The starting design was a 94-residue helical minibinder that lay with its second and third helices against its target, a DUF2564 family protein.

Target sequence: MATYSQEFDMSDHTLAISQLTIAAQNAEHNAPIIEAQGDLAQAELDRRVAAECHSAIDVLEHQEQQQ

Starting binder sequence: GPALRAEAKRLLAEARRLKKKLERILAEPEISEEDAEEADALEEELEEVSDALTELIIAMNAAGSPKEERKQLARTITQIDLLINQMQVARAIQ

Co-folded model of the target and the binder:
Amino acid sequence: MATYSQEFDMSDHTLAISQLTIAAQNAEHNAPIIEAQGDLAQAELDRRVAAECHSAIDVLEHQEQQQ
Amino acid sequence: GPALRAEAKRLLAEARRLKKKLERILAEPEISEEDAEEADALEEELEEVSDALTELIIAMNAAGSPKEERKQLARTITQIDLLINQMQVARAIQ
């Protein structure tokens, strides 16, 4: 009877959130370096990527809280 | 259960050991050719650990392990991949 309580959590976003966090923080780390090298367009792109990743993380974390 | 937790402890300890070595190289004001070669080897080992942690999280999820235990492993994966990027960038601007 207790064995059916051990089920794979298909709504789990742990790995997805990890990957989005990596992408966001790498972009945030790189942007000021790229900007200092004079590539303002790439630095802006990196900052936009980070913002989109953080927005996605917020959505996924909110979904987990409602479960 | 206990087998998955033992594997997690082993991988976390290995990650901690390898990360410290790579962090010491990253902290150098100028990375020598010898240390760059060591960094390459450390990054390969850390990628293997990161892959193993990913597989373990999947196995732990299937086994019904507590989410906080899986999140601890995921935080370690995050730290590994962030550190590898920082090293790659530091070498590129040197």
């Amino acid at each position: 009877m207790a064995t059916y309580s051990q089920e794979f959590d298909m709504s789990d976003h742990t790995l997805a959130i990890s990957q989005l966090t990596i992408a966001a923080q790498n972009a945030e780390h790189n942007a000021p370096i790229i900007e200092a090298q004079g590539d303002l367009a790439q630095a802006e792109l990196d900052r936009r990527v980070a913002a989109e990743c953080h927005s996605a993380i917020d959505v996924l974390e909110h979904q987990e809280q409602q479960q | 259960g206990p087998a998955l937790r033992a594997e997690a402890k082993r991988l976390l300890a290995e990650a901690r050991r390898l990360k410290k070595k790579l962090e010491r190289i990253l902290a150098e004001p100028e990375i020598s050719e010898e240390d760059a070669e060591e960094a390459d080897a450390l990054e390969e080992e850390l990628e293997e650990v990161s892959d193993a942690l990913t597989e373990l999280i999947i196995a732990m999820n299937a086994a019904g392990s507590p989410k906080e235990e899986r999140k601890q492993l995921a935080r370690t994966i995050t730290q590994i991949d962030l550190l590898i990027n920082q090293m790659q960038v530091a070498r590129a601007i040197q």

All structures and outcomes described here were computational predictions, with no experimental measurement behind them.

On the binder's second helix, T54, I57 and I58 gathered around target L15, while N61 rested on target F8 and hydrogen-bonded to the backbone of target D9. On the third helix, K67 formed salt bridges with target D12 and E64, and R70 also paired with D12. Binder T78 and the backbone of A74 hydrogen-bonded to target S18. From there, binder T78, D81, L82, N85, Q86 and V89 followed a helical face of the target running from T21 to I33.

Each mutant was made from, and compared with, the best design so far, called the template.

## Mutant 1: L82→V

In the starting design, L82 on the binder's third helix lay against target I22 and Q25. Replacing it with valine improved the modelled interface, and this mutant became the template. V82 kept the contact with Q25 but no longer reached I22. The shorter side chain may have fitted more comfortably between the helices, although the contacts alone did not explain the gain.

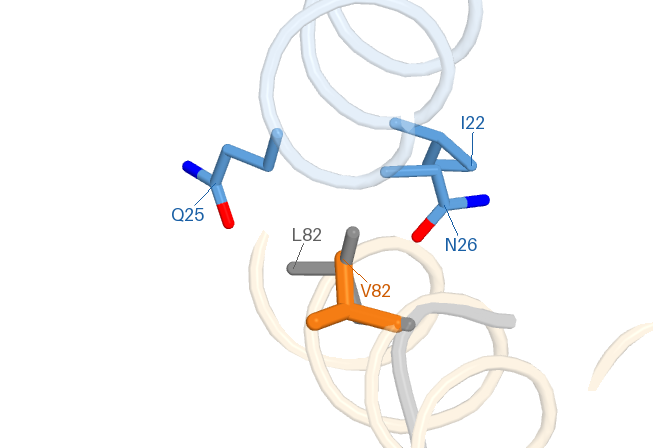
Binder L82→V, with the old side chain in gray, the new one in orange and target I22, Q25 and N26 in blue. Only one of the repeated predictions is pictured each time, with dashes for its possible hydrogen bonds; only those that persist from model to model count as bonds in the text.

## Mutant 2: Q86→S

Binder Q86, one turn further along, rested against target H29 and was changed to serine. The modelled interface deteriorated, so the mutation was dropped. S86 only grazed the histidine, which suggested that glutamine's length was needed to span the gap to the ring.

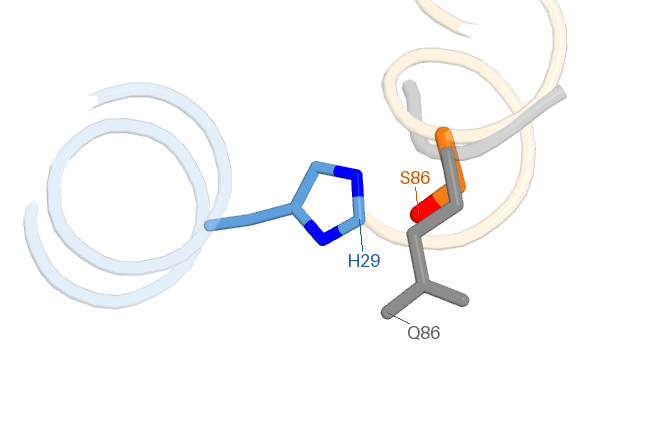
Binder Q86→S beside target H29.

## Mutant 3: I58→V

Valine replaced I58, one of the binder's second-helix residues surrounding target L15. The modelled interface was essentially unchanged, and the template was retained. Shorter by one carbon, V58 made only glancing contact with L15. That loss appeared to cost little, perhaps because binder T54 and I57 also covered the leucine.

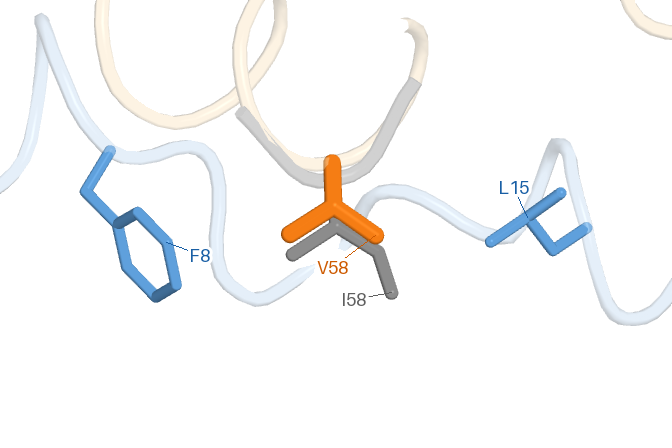
Binder I58→V with target F8 and L15.

## Mutant 4: I58→K

The same binder isoleucine, in contact with target L15, was exchanged for a positively charged lysine. This neither improved nor worsened the modelled interface appreciably, and I58 stayed. K58 still leaned on L15, probably because the hydrocarbon stem of lysine can supply a nonpolar contact while its charged tip remains in water.

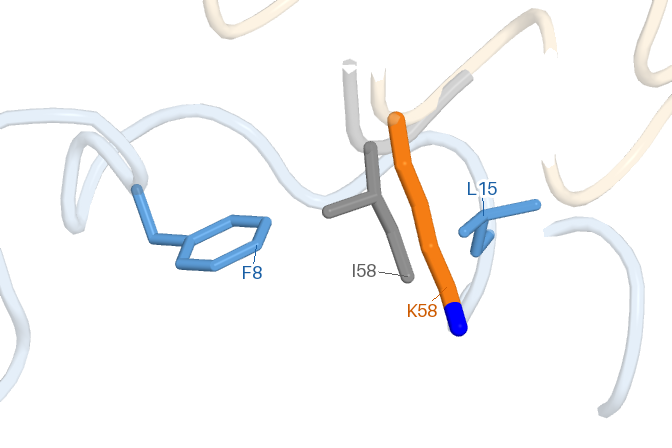
Binder I58→K with target F8 and L15.

## Mutant 5: A62→E

A62, on the binder's second helix, just brushed target F8 and was mutated to glutamate. The modelled interface remained much as it had been, and the mutation was not kept. E62 found no lasting partner on the target, consistent with a peripheral position where a charge could face solvent.

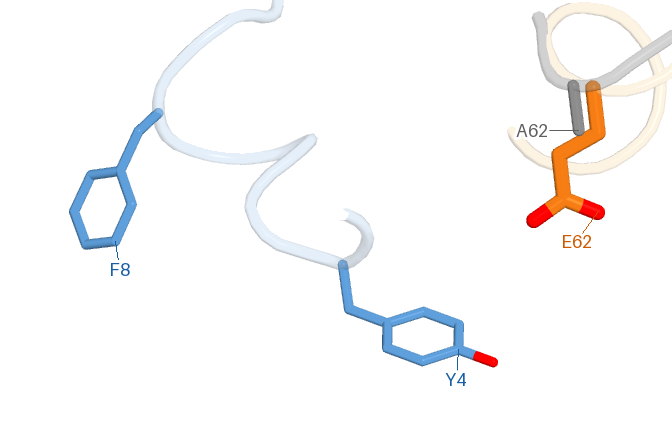
Binder A62→E near target Y4 and F8.

## Mutant 6: T54→R

Arginine took the place of binder T54, which sat against target L15. No clear change in the modelled interface followed, so the template stood. R54 preserved the L15 contact and added a hydrogen bond to target Q19. The cost of ordering a flexible side chain and displacing water from the polar groups may have offset that bond.

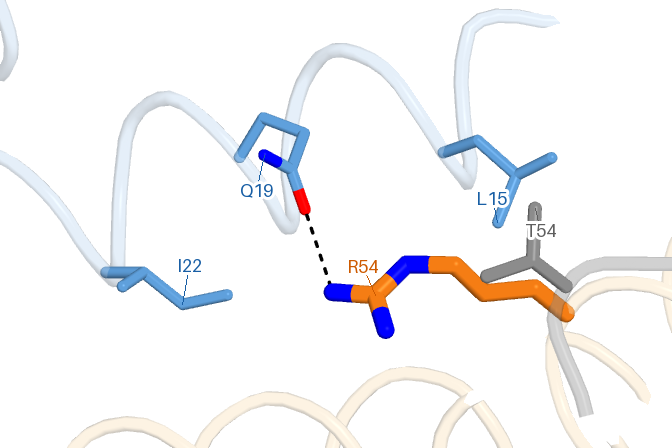
Binder T54→R with target L15, Q19 and I22.

## Mutant 7: T78→V

T78, on the binder's third helix, hydrogen-bonded to target S18 and nestled against T21 and I22. Mutation to valine exchanged its hydroxyl for a methyl group while preserving the branched shape. The modelled interface improved, and the template now carried T78→V/L82→V.

V78 fitted against target S18, T21 and I22. The side-chain hydrogen bond to S18 was gone, as was the one from the backbone of binder A74. Nonpolar packing therefore seemed to be worth more here than those bonds, plausibly because a hydroxyl must give up water to enter an interface, whereas burying a methyl group is favorable.

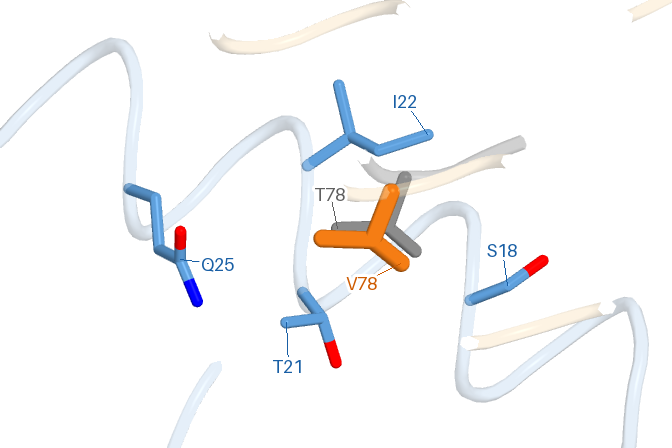
Binder T78→V among target S18, T21, I22 and Q25.

## Mutant 8: I58→M

In the new template, binder I58 still contacted target L15, and it was changed to the unbranched, more flexible methionine. The modelled interface held steady, and isoleucine was retained. M58 also lay against L15. Together with the valine and lysine mutants, this suggested that the position placed few demands on side-chain shape or charge.

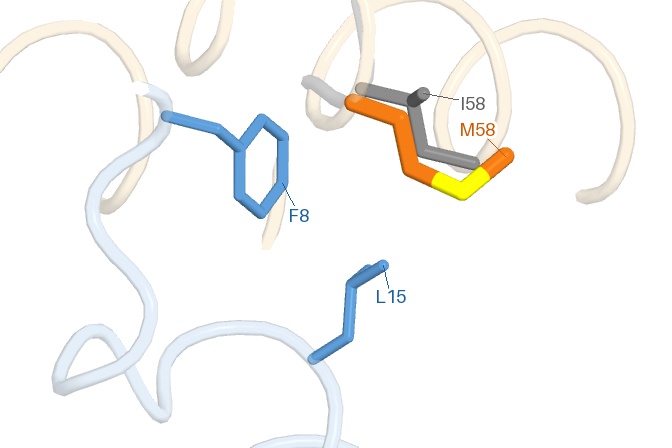
Binder I58→M with target F8 and L15.

## Mutant 9: A62→P

Proline was substituted for binder A62, which lightly touched target Q6 and F8. The result was a comparable modelled interface, and the mutation was not carried forward. P62 sat more fully against F8, while neighboring binder N61 gained packing with target D9 and a hydrogen bond to D12. Proline lacks the backbone amide hydrogen that a helix normally uses, so local strain may have cancelled any benefit from these contacts.

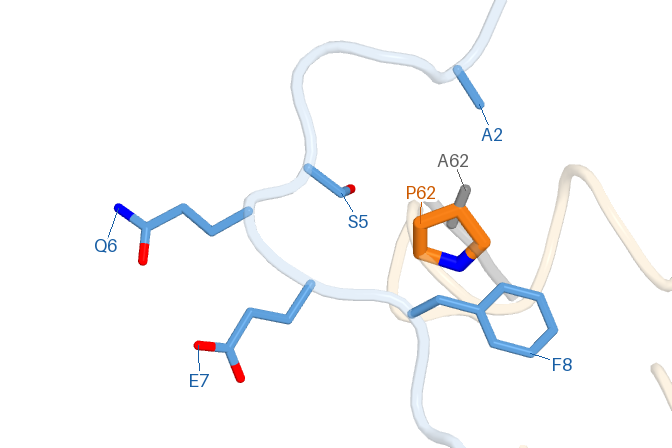
Binder A62→P near target A2, S5, Q6, E7 and F8.

## Mutant 10: I93→V

Near the binder's C terminus, I93 made only marginal contact with target I33. Shortening it to valine left the modelled interface about the same, and the template was kept. V93 skimmed target I33 and Q37 without settling against either, so this end of the helix probably contributed little with either residue.

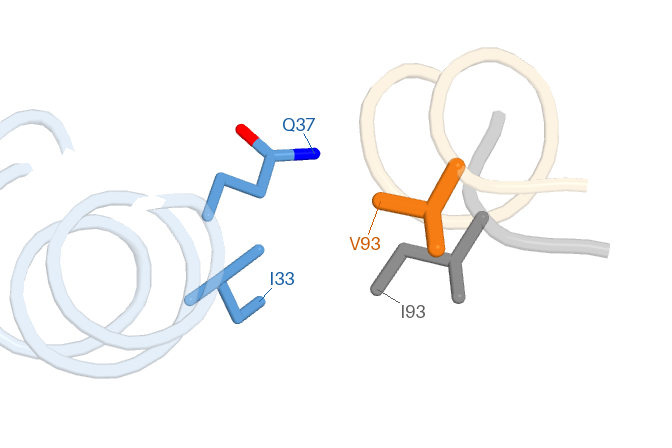
Binder I93→V near target I33 and Q37.

## Mutant 11: N61→K

Binder N61, which rested on target F8 and hydrogen-bonded to the backbone of D9, was mutated to lysine. The modelled interface showed no real gain or loss, and asparagine remained. K61 gave up both interactions and instead lay against target D12, forming a salt bridge. One way of holding the target's loop had apparently been traded for another of similar value.

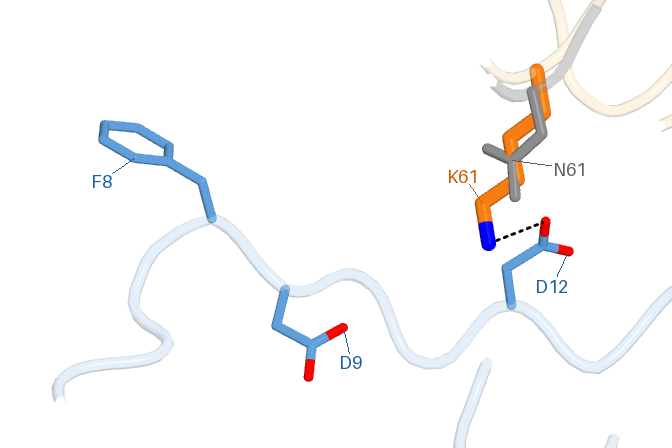
Binder N61→K with target F8, D9 and D12.

## Mutant 12: V78→A

Binder V78, seated against target S18, T21 and I22, was trimmed to alanine. The modelled interface deteriorated sharply, and valine was kept. A78 contacted only I22, and the return of the hydrogen bond between the backbone of binder A74 and target S18 did not compensate. Removing two methyl groups probably left a gap in the middle of the interface. Taken together, threonine, valine and alanine suggested that this site favored a side chain both nonpolar and large enough to fill it.

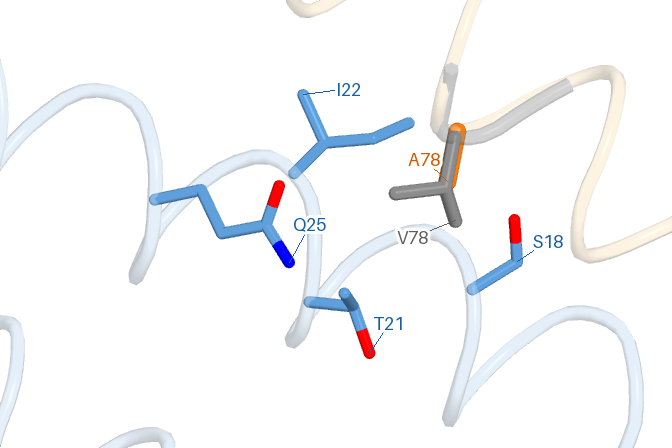
Binder V78→A among target S18, T21, I22 and Q25.

## Mutant 13: N85→R

N85, on the binder's third helix, lay against target N26 and hydrogen-bonded to both N26 and N30. With arginine in its place, the modelled interface deteriorated, and the mutant was set aside. R85 still contacted N26 but made neither hydrogen bond. The short asparagine amide can both donate and accept such bonds, which likely suited the two target amides better than the long arginine side chain, which can only donate.

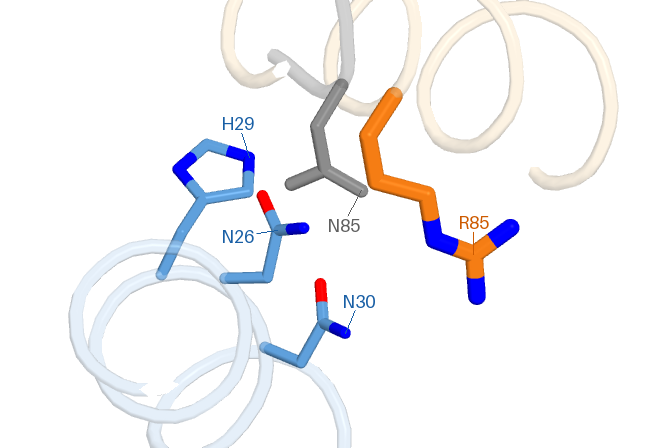
Binder N85→R with target N26, H29 and N30.

## Mutant 14: A63→N

Asparagine replaced A63, a residue on the binder's second helix that scarcely reached target S5. This made little difference to the modelled interface, and the template stayed as it was. N63 had an equally faint contact with target Q6, so the position was probably too peripheral for the added amide to find a firm partner.

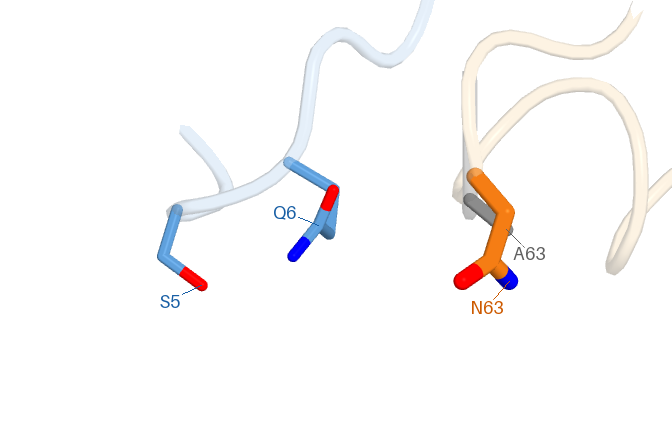
Binder A63→N near target S5 and Q6.

## Mutant 15: K67→L

Binder K67 had formed salt bridges in the starting design, but in the template it only brushed target D12, E64 and Q67. When it became leucine, the modelled interface was largely unaffected, and the mutation was not adopted. L67 grazed target D12 and T14, and binder N61 gained a hydrogen bond to D12. Because the lysine was already loosely engaged, there was presumably little to lose by removing its charge.

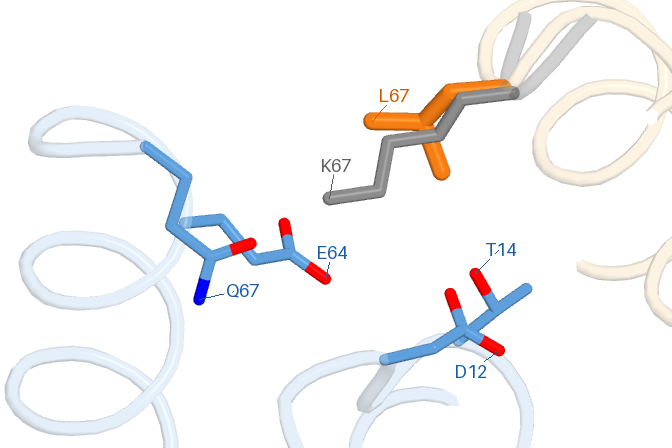
Binder K67→L with target D12, T14, E64 and Q67.

## Mutant 16: A41→E

A41, on the binder's second helix, had no persistent contact with the target and was changed to glutamate. The modelled interface stayed level with that of the template, which was retained. E41 likewise engaged no target residue, as expected for a position away from the binding face.

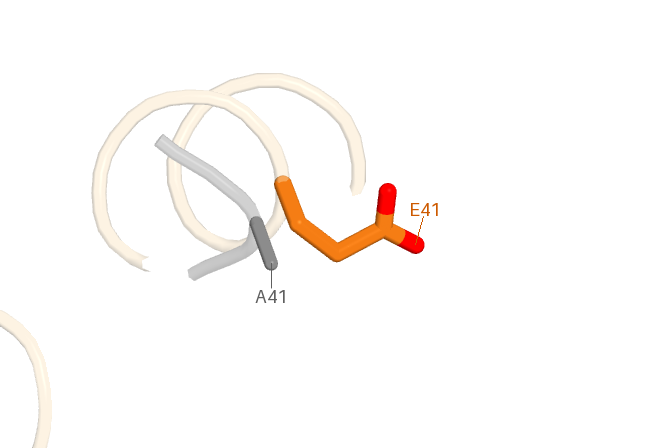
Binder A41→E, with no target residue close enough to be drawn.

## The final design and what the target favored

The best design carried T78→V/L82→V, and its modelled interface was confidently predicted and greatly improved over that of the starting design.

Final binder sequence: GPALRAEAKRLLAEARRLKKKLERILAEPEISEEDAEEADALEEELEEVSDALTELIIAMNAAGSPKEERKQLARTIVQIDVLINQMQVARAIQ

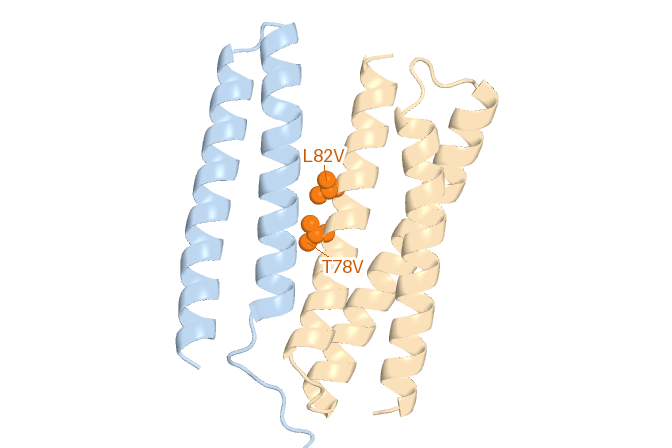
The whole final complex, with the target in pale blue, the binder in pale orange and the side chains that differ from the start as orange spheres.

The predictions favored a close fit between the binder's third helix and the target's helical face from S18 to I33. At binder position 78 they favored valine, nonpolar and large enough to meet target S18, T21 and I22, even at the expense of hydrogen bonds. At position 82, opposite target Q25, valine was preferred to the longer leucine. Further along, the target surface was polar, and the preferred binder residues were N85, whose amide bonded to target N26 and N30, and Q86, which was long enough to reach target H29. The final interface also included binder I57 on target L15, R70 paired with target D12, D81 on target I22 and V89 on target I33, although no mutant tested these positions.

The second helix covered target L15 and F8 but was more permissive. None of the mutations at binder positions 54, 58, 61, 62 or 63 gave a clear predicted benefit, even when they added a hydrogen bond or salt bridge, and neither did those at 41, 67 or 93. What the predictions disfavored was shortening binder Q86 to serine, replacing the amide of N85 with arginine and, above all, shrinking V78 to alanine.